Biochemist: The target is the integration host factor-like helix-two turn-helix domain-containing protein from Rhodococcus: MPDLSAEQRADARRVALEARTVRARALTEISAGRWTVPRLLAAAQAERALARTKVEAVLRALPGVGPVGSRVLLARAGIAENRRVGALTERQRRSLTEITEYPIRWRSDRIG

The starting antibody Fv, numbered sequentially along each chain, is: VH: QVQLLQSGAELVRPGASVTLSCKASGYTFTNYAIHWVKQTPVRGLDWIGAFLTRFGLTASNQKVKGRAILTADKSSSTAYMELRSLTSEDSAVYYCTRSELGDPLDVWGTGTTVTVSS VL: DVLMTQTPLSLPVSLGGQASISCRSSQSLLGSDGNNYLEWYLQKPGQSPKLLIYKASNRFSGVPDRFSGSGSGTDFTLKISRVETEDLGVYYCFQPLQIPITFGGGTKLEIK

The predicted pose of the binder on its target:
Amino acid sequence: MPDLSAEQRADARRVALEARTVRARALTEISAGRWTVPRLLAAAQAERALARTKVEAVLRALPGVGPVGSRVLLARAGIAENRRVGALTERQRRSLTEITEYPIRWRSDRIG
Amino acid sequence: QVQLLQSGAELVRPGASVTLSCKASGYTFTNYAIHWVKQTPVRGLDWIGAFLTRFGLTASNQKVKGRAILTADKSSSTAYMELRSLTSEDSAVYYCTRSELGDPLDVWGTGTTVTVSS
Amino acid sequence: DVLMTQTPLSLPVSLGGQASISCRSSQSLLGSDGNNYLEWYLQKPGQSPKLLIYKASNRFSGVPDRFSGSGSGTDFTLKISRVETEDLGVYYCFQPLQIPITFGGGTKLEIK
């Protein structure tokens, strides 16, 4: 492999930092409720940093979803734990939309 | 003030069912999952399962699969756990507790004692 | 299931002394995000458990700095300096990373 120059290494670090910044901002928007999961999936079509984000990380950004919650949601949607947003199939994207935007019917009339 | 208020003590017979309630107040109910934890002197604390209030989905310990049914009522901010086919091994204190992103169980209910006796 | 083993089971201590409690997990608690998902809880007699430490070393709000957590991977320690009567009770370690989420067996801190 040819050696990378000091300038090439500096550029790589800058690009990596920019990617982390873009990802962090998007996840903050999810946490704040200003973005939906489908909105982030759509933005990822034009943003490589978002396409490379793990679906688990997006789900954990949702209020009330930690490691347990994210695993439940991934399993429900048929998505592997390490799957990145850009690698989702169309079926998986629709399943995530359904799960995150149209939750399974509440059992609001549960017995006393 | 953030609270989880649990229903009162239950005395039940083997083979019966019981439903425990956990009323949340002081916070947005759908921002936290509700977990149920069993406590006995011998076994200590055992996780039963969680209800994901935002999504209406559950996860549960396989050891209680099919016997513990977790539900919630968003309009009253109340979580429920039904325990079916009770045996003396189900005699315990049952806690509800909540978790958010990062997953510490930061608020615990007051506990409900269930006594199963013939 | 991740087995959580605490030692000792009972820990007598003098007021003003130091206590050290060990927790070992049968699997690594290091998450994919680089955090160690290990929590410590205190249950005082007649009370519900209360959170002390999360992510191995972060003190929860209102927890005195004489409580400190450390460790990584499978080995974790809770230390209590200058033990007070308010510190007496049963201490539990807990992992929220793998389903089923599991507690240690408990360590009873008592005055000798």

Structural biologist: However plausible, the structures and binding effects here are computed, not measured.

Biochemist: True or false: VH leucine 52 to arginine, VH arginine 54 to lysine and VL isoleucine 99 to arginine change predicted binding very little from the template, our best design so far.

Structural biologist: False; predicted binding deteriorates. In CDR-H2, Leu52 rests against the target's Gly69 and Val72, while Arg54 only grazes the surface. In CDR-L3, Ile99 meets target Val68. The candidate has no reliable placement, but charges probably suit those nonpolar spots poorly.

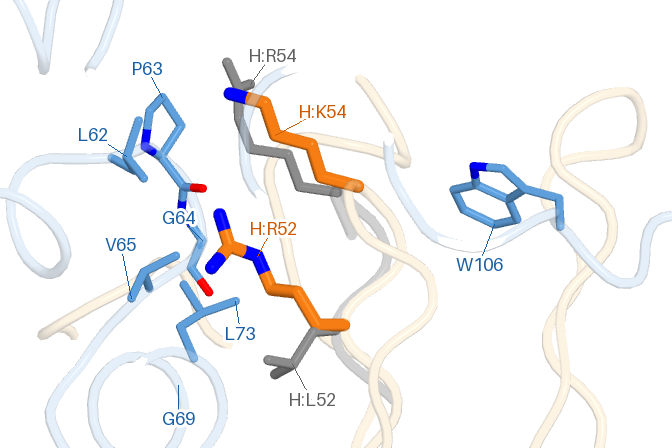
VH leucine 52 to arginine and arginine 54 to lysine, overlaid on the template's pose, with old side chains gray, new ones orange and target residues, including Pro63 and Gly69, blue. Here and below, any dashes link polar atoms that lie close in one sampled model; the description keeps to bonds found in a majority of the models.

Biochemist: Is a candidate with VH arginine 54 to lysine and VH leucine 101 to glycine expected to bind worse?

Structural biologist: No, it is predicted to bind better and becomes the template. Position 54 stays peripheral. In CDR-H3, Leu101 presses against target Arg60, Ala61, Leu62 and Val65, whereas glycine only skims that stretch. Removing bulk may ease crowding, though neither substitution is isolated.

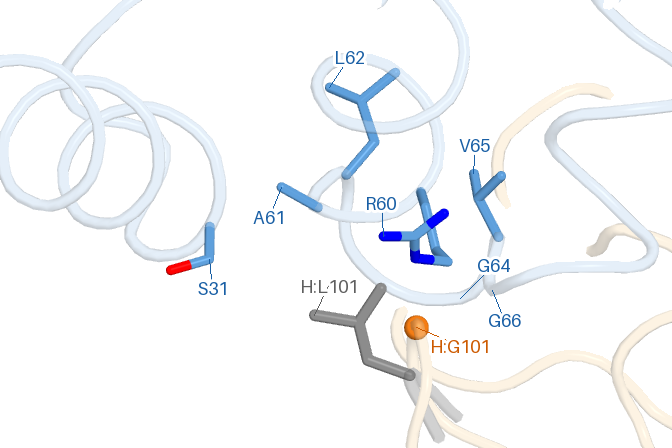
VH leucine 101 to glycine, near target Arg60, Leu62 and Val65.

Biochemist: If we introduce VH alanine 33 to leucine and VL leucine 97 to glutamine, should we expect improvement?

Structural biologist: No, expect no meaningful change; the template stays. In CDR-H1, leucine reaches target Gly64, Val65 and Val68, where alanine only brushes Gly64. But VL position 97 loses its backbone hydrogen bond to target Arg71, and VL Asp33 its salt bridge to target Arg60. Gains and losses may cancel.

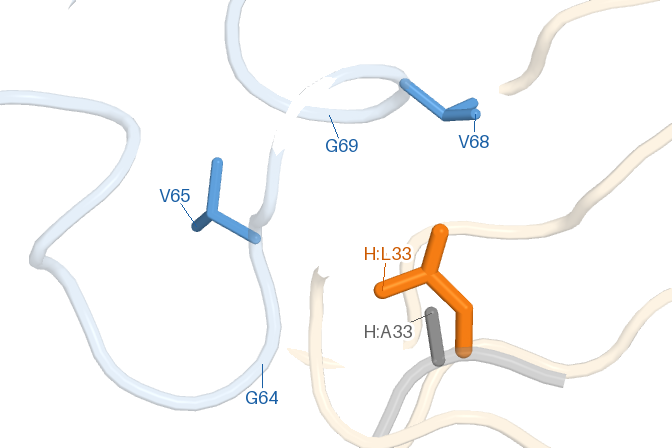
VH alanine 33 to leucine, near target Gly64, Val65 and Val68.

Biochemist: What outcome is expected from VH lysine 54 to phenylalanine with VH leucine 57 to alanine?

Structural biologist: Predicted binding is impaired. Phe54 gains contact with target Pro63 and Pro103, but Ala57 hardly reaches target Val72, which leucine covers. That lost nonpolar contact may outweigh the gain.

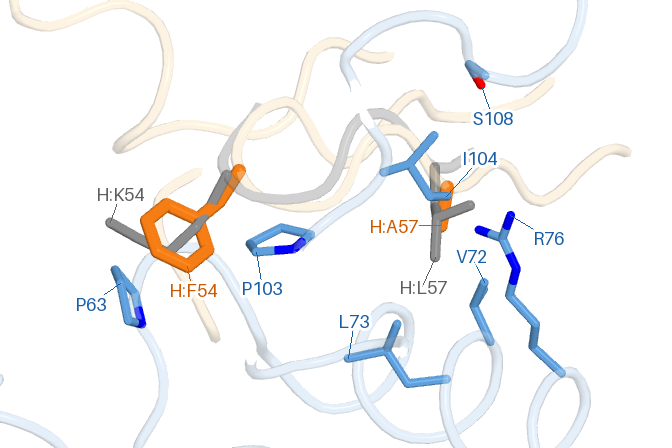
VH leucine 57 to alanine and lysine 54 to phenylalanine, near target Pro63, Val72 and Pro103.

Biochemist: Would VH lysine 54 to phenylalanine with VH threonine 58 to serine make predicted binding weaker or stronger?

Structural biologist: Probably neither; the prediction is roughly equal, so we keep the template. Phe54 again lies against target Pro63, and either residue at 58 just grazes target Val72. This points toward Ala57 as the previous candidate's liability.

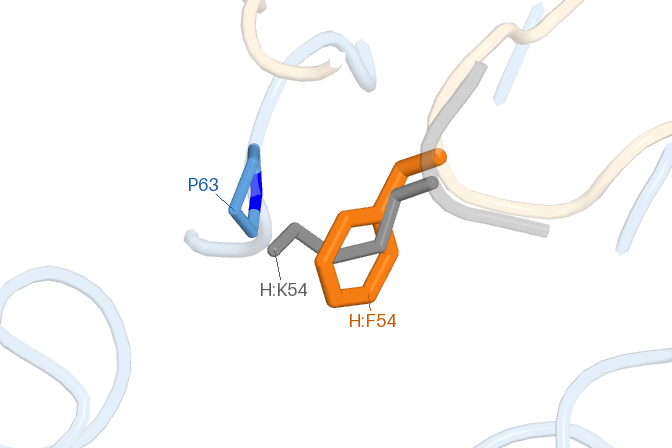
VH lysine 54 to phenylalanine, beside target Pro63.

Biochemist: True or false: VH leucine 52 to glutamate with VL leucine 97 to valine changes modelled binding very little.

Structural biologist: False; predicted binding deteriorates sharply, with no dependable pose. Glutamate would put a charge against target Gly69 and Val72, a plausible cost. Valine might also disturb the backbone hydrogen bond from VL 97 to target Arg71.

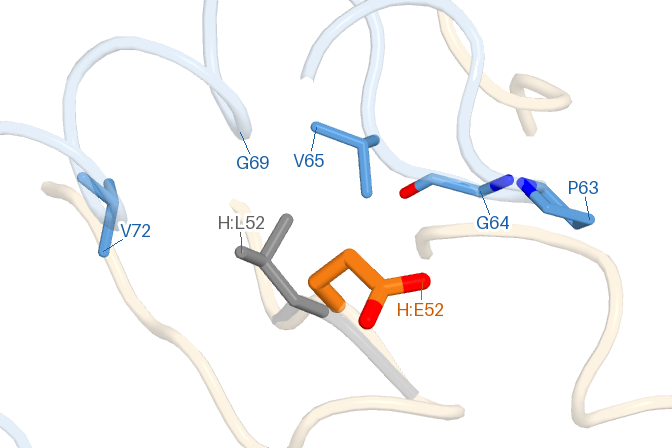
VH leucine 52 to glutamate, overlaid on the template's pose near target Gly69 and Val72.

Biochemist: Is a candidate with VH phenylalanine 55 to alanine and VH leucine 57 to valine predicted to bind worse?

Structural biologist: Yes, far worse in the prediction, and the model cannot settle on a pose. Phe55 nestles among target Val65, Leu73 and Thr100, and Leu57 covers target Val72. Shrinking both presumably strips away too much hydrophobic contact.

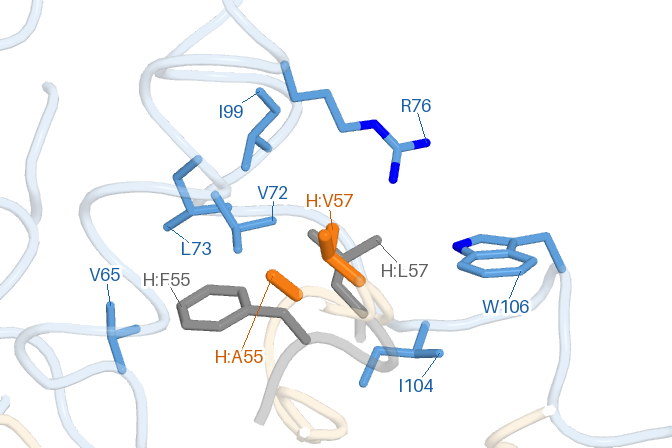
VH phenylalanine 55 to alanine and leucine 57 to valine, near target Val65, Val72 and Leu73.

Biochemist: Should we expect improvement from VH glycine 56 to lysine with VH leucine 57 to proline?

Structural biologist: No, expect a steep decline, again without a trustworthy pose. Gly56 only brushes target Trp106, but its flexibility may help CDR-H2 turn. Proline would constrain that backbone and remove the leucine lying against target Val72.

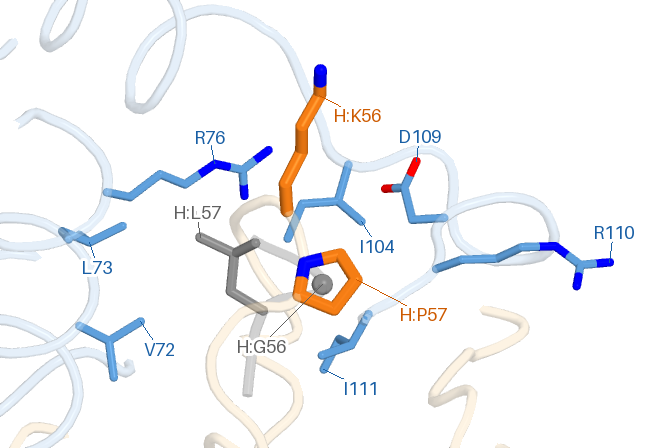
VH leucine 57 to proline and glycine 56 to lysine, near target Val72, Arg76 and Ile104.

Biochemist: Give me the expected outcome of VH serine 99 to proline.

Structural biologist: Binding is predicted to improve, making this the template. Serine grazes target Gly64; proline has no lasting target contact. VL Tyr37 gains contact with target Pro67, while VH Asn31 loses its backbone hydrogen bond to target Gly64. The contacts give no clear explanation; proline may stiffen CDR-H3 usefully.

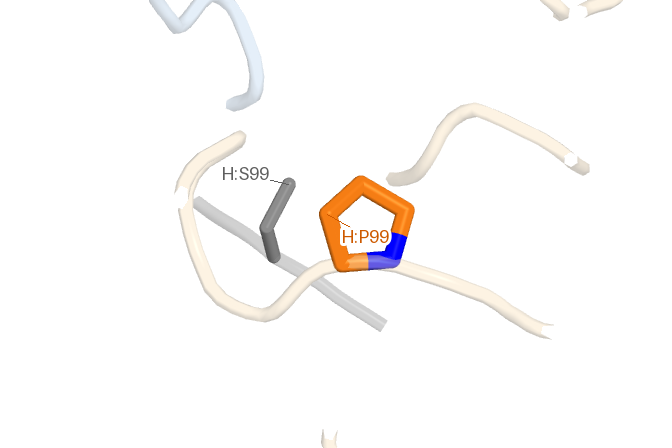
VH serine 99 to proline, with no target residue close enough to show.

Biochemist: Would VH leucine 52 to tyrosine with VL glycine 31 to aspartate make computed binding weaker or stronger?

Structural biologist: Stronger, the prediction says, so we carry both forward. Tyr52 gives up target Val72 but stays against Gly69 and hydrogen-bonds to its backbone. In CDR-L1, Asp31 forms a salt bridge with target Arg60, where glycine makes no stable contact. Either could explain the gain.

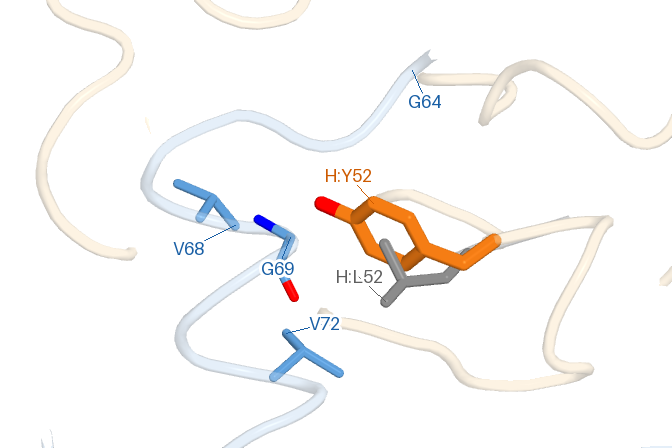
VH leucine 52 to tyrosine, near target Gly69 and Val72.

Biochemist: True or false: VH phenylalanine 55 to leucine with VH threonine 58 to tryptophan changes expected binding very little.

Structural biologist: False; predicted binding falls steeply. Leu55 keeps target Leu73 but loses the ring's contacts with target Val65, Ile99 and Thr100. Position 58 gains a backbone hydrogen bond to target Arg76, yet VH Tyr52 loses its bond to target Gly69. Leucine probably underfills the hydrophobic patch.

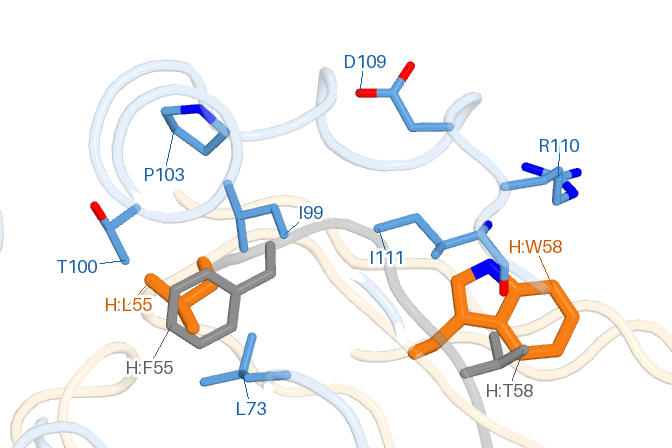
VH phenylalanine 55 to leucine and threonine 58 to tryptophan, near target Leu73, Ile99 and Thr100.

Biochemist: Is a candidate with VH tyrosine 52 to leucine and VH phenylalanine 55 to leucine expected to bind worse?

Structural biologist: Yes, it is predicted to be worse. Leu52 recovers target Val72 but cannot make tyrosine's hydrogen bond. Leu55 holds target Leu73 and Thr100 and adds a backbone bond to Ile104, but loses the target's Val65 and Ile99. Either ring's removal could be responsible.

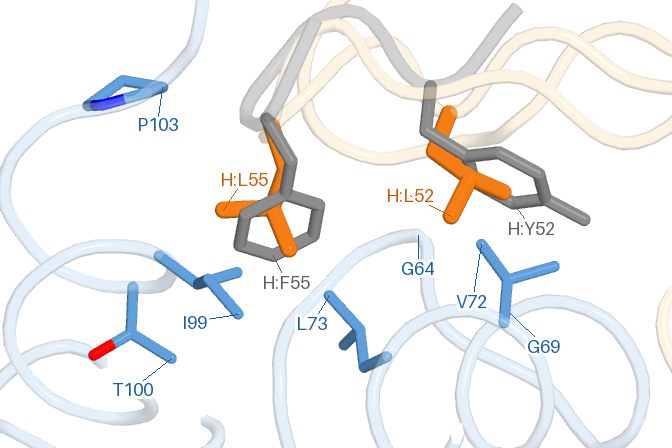
VH phenylalanine 55 to leucine and tyrosine 52 to leucine, near target Gly69, Val72 and Leu73.

Biochemist: If we introduce VH phenylalanine 55 to leucine and VL aspartate 31 to glutamate, should we expect the binder to improve?

Structural biologist: No, expect a large decline, with no credible pose. Glutamate keeps the charge that pairs with target Arg60, though its length may fit differently. Suspicion falls more on losing Phe55, whose every replacement has accompanied a decline, albeit never alone.

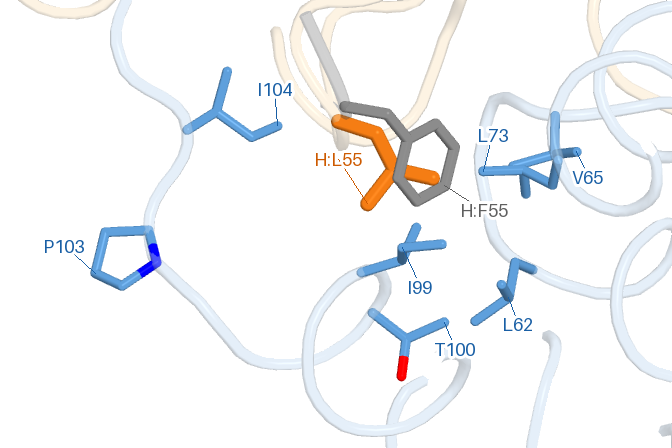
VH phenylalanine 55 to leucine, near target Val65, Leu73 and Ile99.

Biochemist: What is expected of VH alanine 33 to tyrosine with VL glutamine 98 to methionine?

Structural biologist: Modelled binding is much impaired. Tyr33 reaches target Gly64, Val65 and Gly69 and hydrogen-bonds to the Gly64 backbone, while VL 98 stays marginal near target Arg71. However, VH Tyr52 loses its hydrogen bond, and VL Ile101 leaves target Val68. Leucine seems tolerated at 33, so the bigger ring may displace its neighbours.

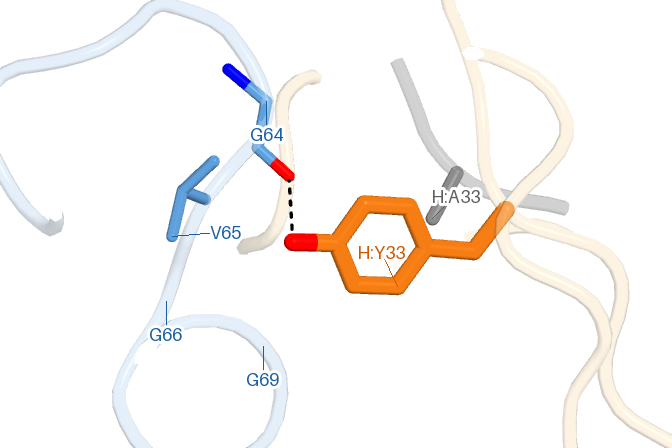
VH alanine 33 to tyrosine, near target Gly64, Val65 and Gly69.

Biochemist: Would VH tyrosine 32 to serine, VH lysine 54 to phenylalanine and VL proline 96 to aspartate make predicted binding weaker or stronger?

Structural biologist: It is predicted to be stronger, and this becomes the template. Phe54 turns lysine's glancing contacts into packing with target Pro63 and Ile104. VH 32 still only skims target Gly64, and VL 96 target Pro67 and Val68. VH Tyr52 loses its hydrogen bond but joins VH Ala59 against target Val72. Phe54 brings no gain in earlier candidates, so credit stays with the combination.

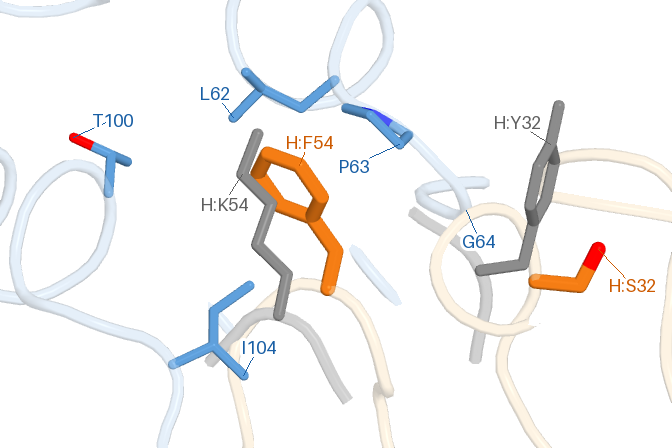
VH lysine 54 to phenylalanine and tyrosine 32 to serine, near target Pro63, Gly64 and Ile104.

Biochemist: True or false: VH proline 99 to serine with VH glutamate 100 to aspartate changes computed binding very little.

Structural biologist: False; predicted binding deteriorates. Ser99 grazes target Gly64 again, and neither acid at 100 holds a target contact. VH Tyr52 and Ala59 both lose target Val72, suggesting that changes in CDR-H3 shift the wider fit.

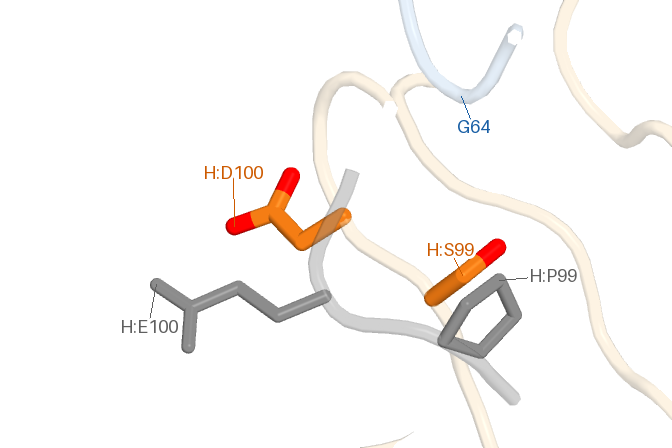
VH proline 99 to serine and glutamate 100 to aspartate, near target Gly64.

Biochemist: Is a candidate with VH glutamate 100 to aspartate alone expected to bind worse?

Structural biologist: Yes, it is predicted to be worse, so the previous decline need not come from Ser99. Neither side chain steadily touches the target, leaving the result unexplained by contacts.

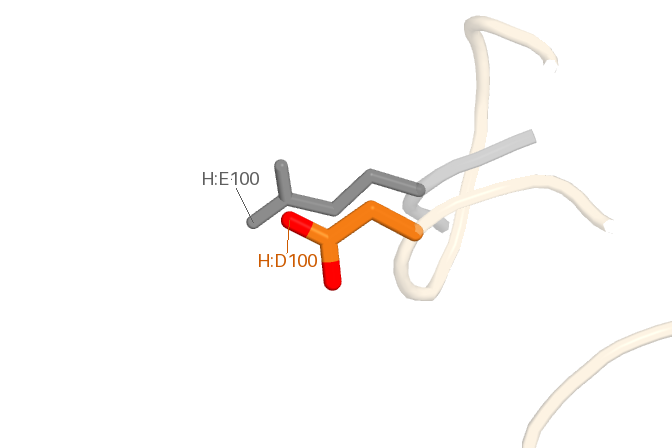
VH glutamate 100 to aspartate, with no target residue close enough to show.

Biochemist: Which design comes out best?

Structural biologist: The template that gains VH Ser32, VH Phe54 and VL Asp96, while retaining VH Tyr52, Pro99 and Gly101 and VL Asp31. It is predicted to bind far better than the start, with moderate confidence in its interface: VH: QVQLLQSGAELVRPGASVTLSCKASGYTFTNSAIHWVKQTPVRGLDWIGAFYTFFGLTASNQKVKGRAILTADKSSSTAYMELRSLTSEDSAVYYCTRPEGGDPLDVWGTGTTVTVSS VL: DVLMTQTPLSLPVSLGGQASISCRSSQSLLDSDGNNYLEWYLQKPGQSPKLLIYKASNRFSGVPDRFSGSGSGTDFTLKISRVETEDLGVYYCFQDLQIPITFGGGTKLEIK

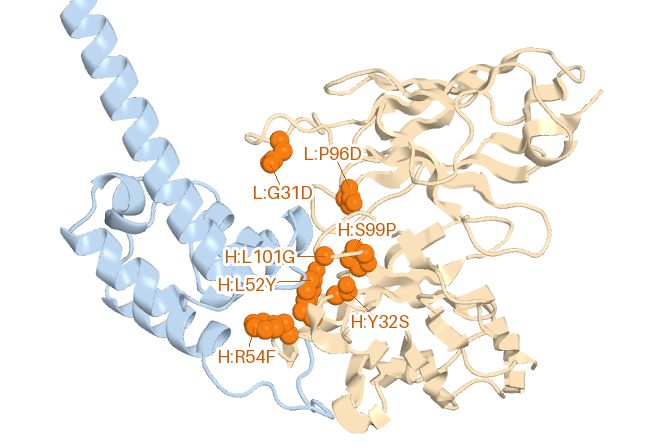
The final complex, with the target pale blue, the binder pale orange and side chains differing from the start as orange spheres.

Biochemist: What does this target want from a binder?

Structural biologist: The predictions favor a hydrophobic, aromatic CDR-H2: Phe55 against target Leu62, Val65 and Leu73, Tyr52 over target Gly69 and Val72, and leucine kept at 57. Phe54 also fits, against target Pro63 and Ile104. VH Phe29, Thr30, Thr53 and Lys74 surround target Trp106.

On VL, they favor Asp31 and Asp33 pairing with target Arg60, hydrogen bonds from Leu97 and Gln98 to target Arg71, and nonpolar Ile99 and Ile101 against target Val68. In CDR-H3, they favor Pro99, Glu100 and Gly101, despite little direct contact.

They disfavor aspartate at VH 100 and, on evidence from combined substitutions, charge at VH 52, smaller side chains at VH 55 or 57, and tyrosine at VH 33.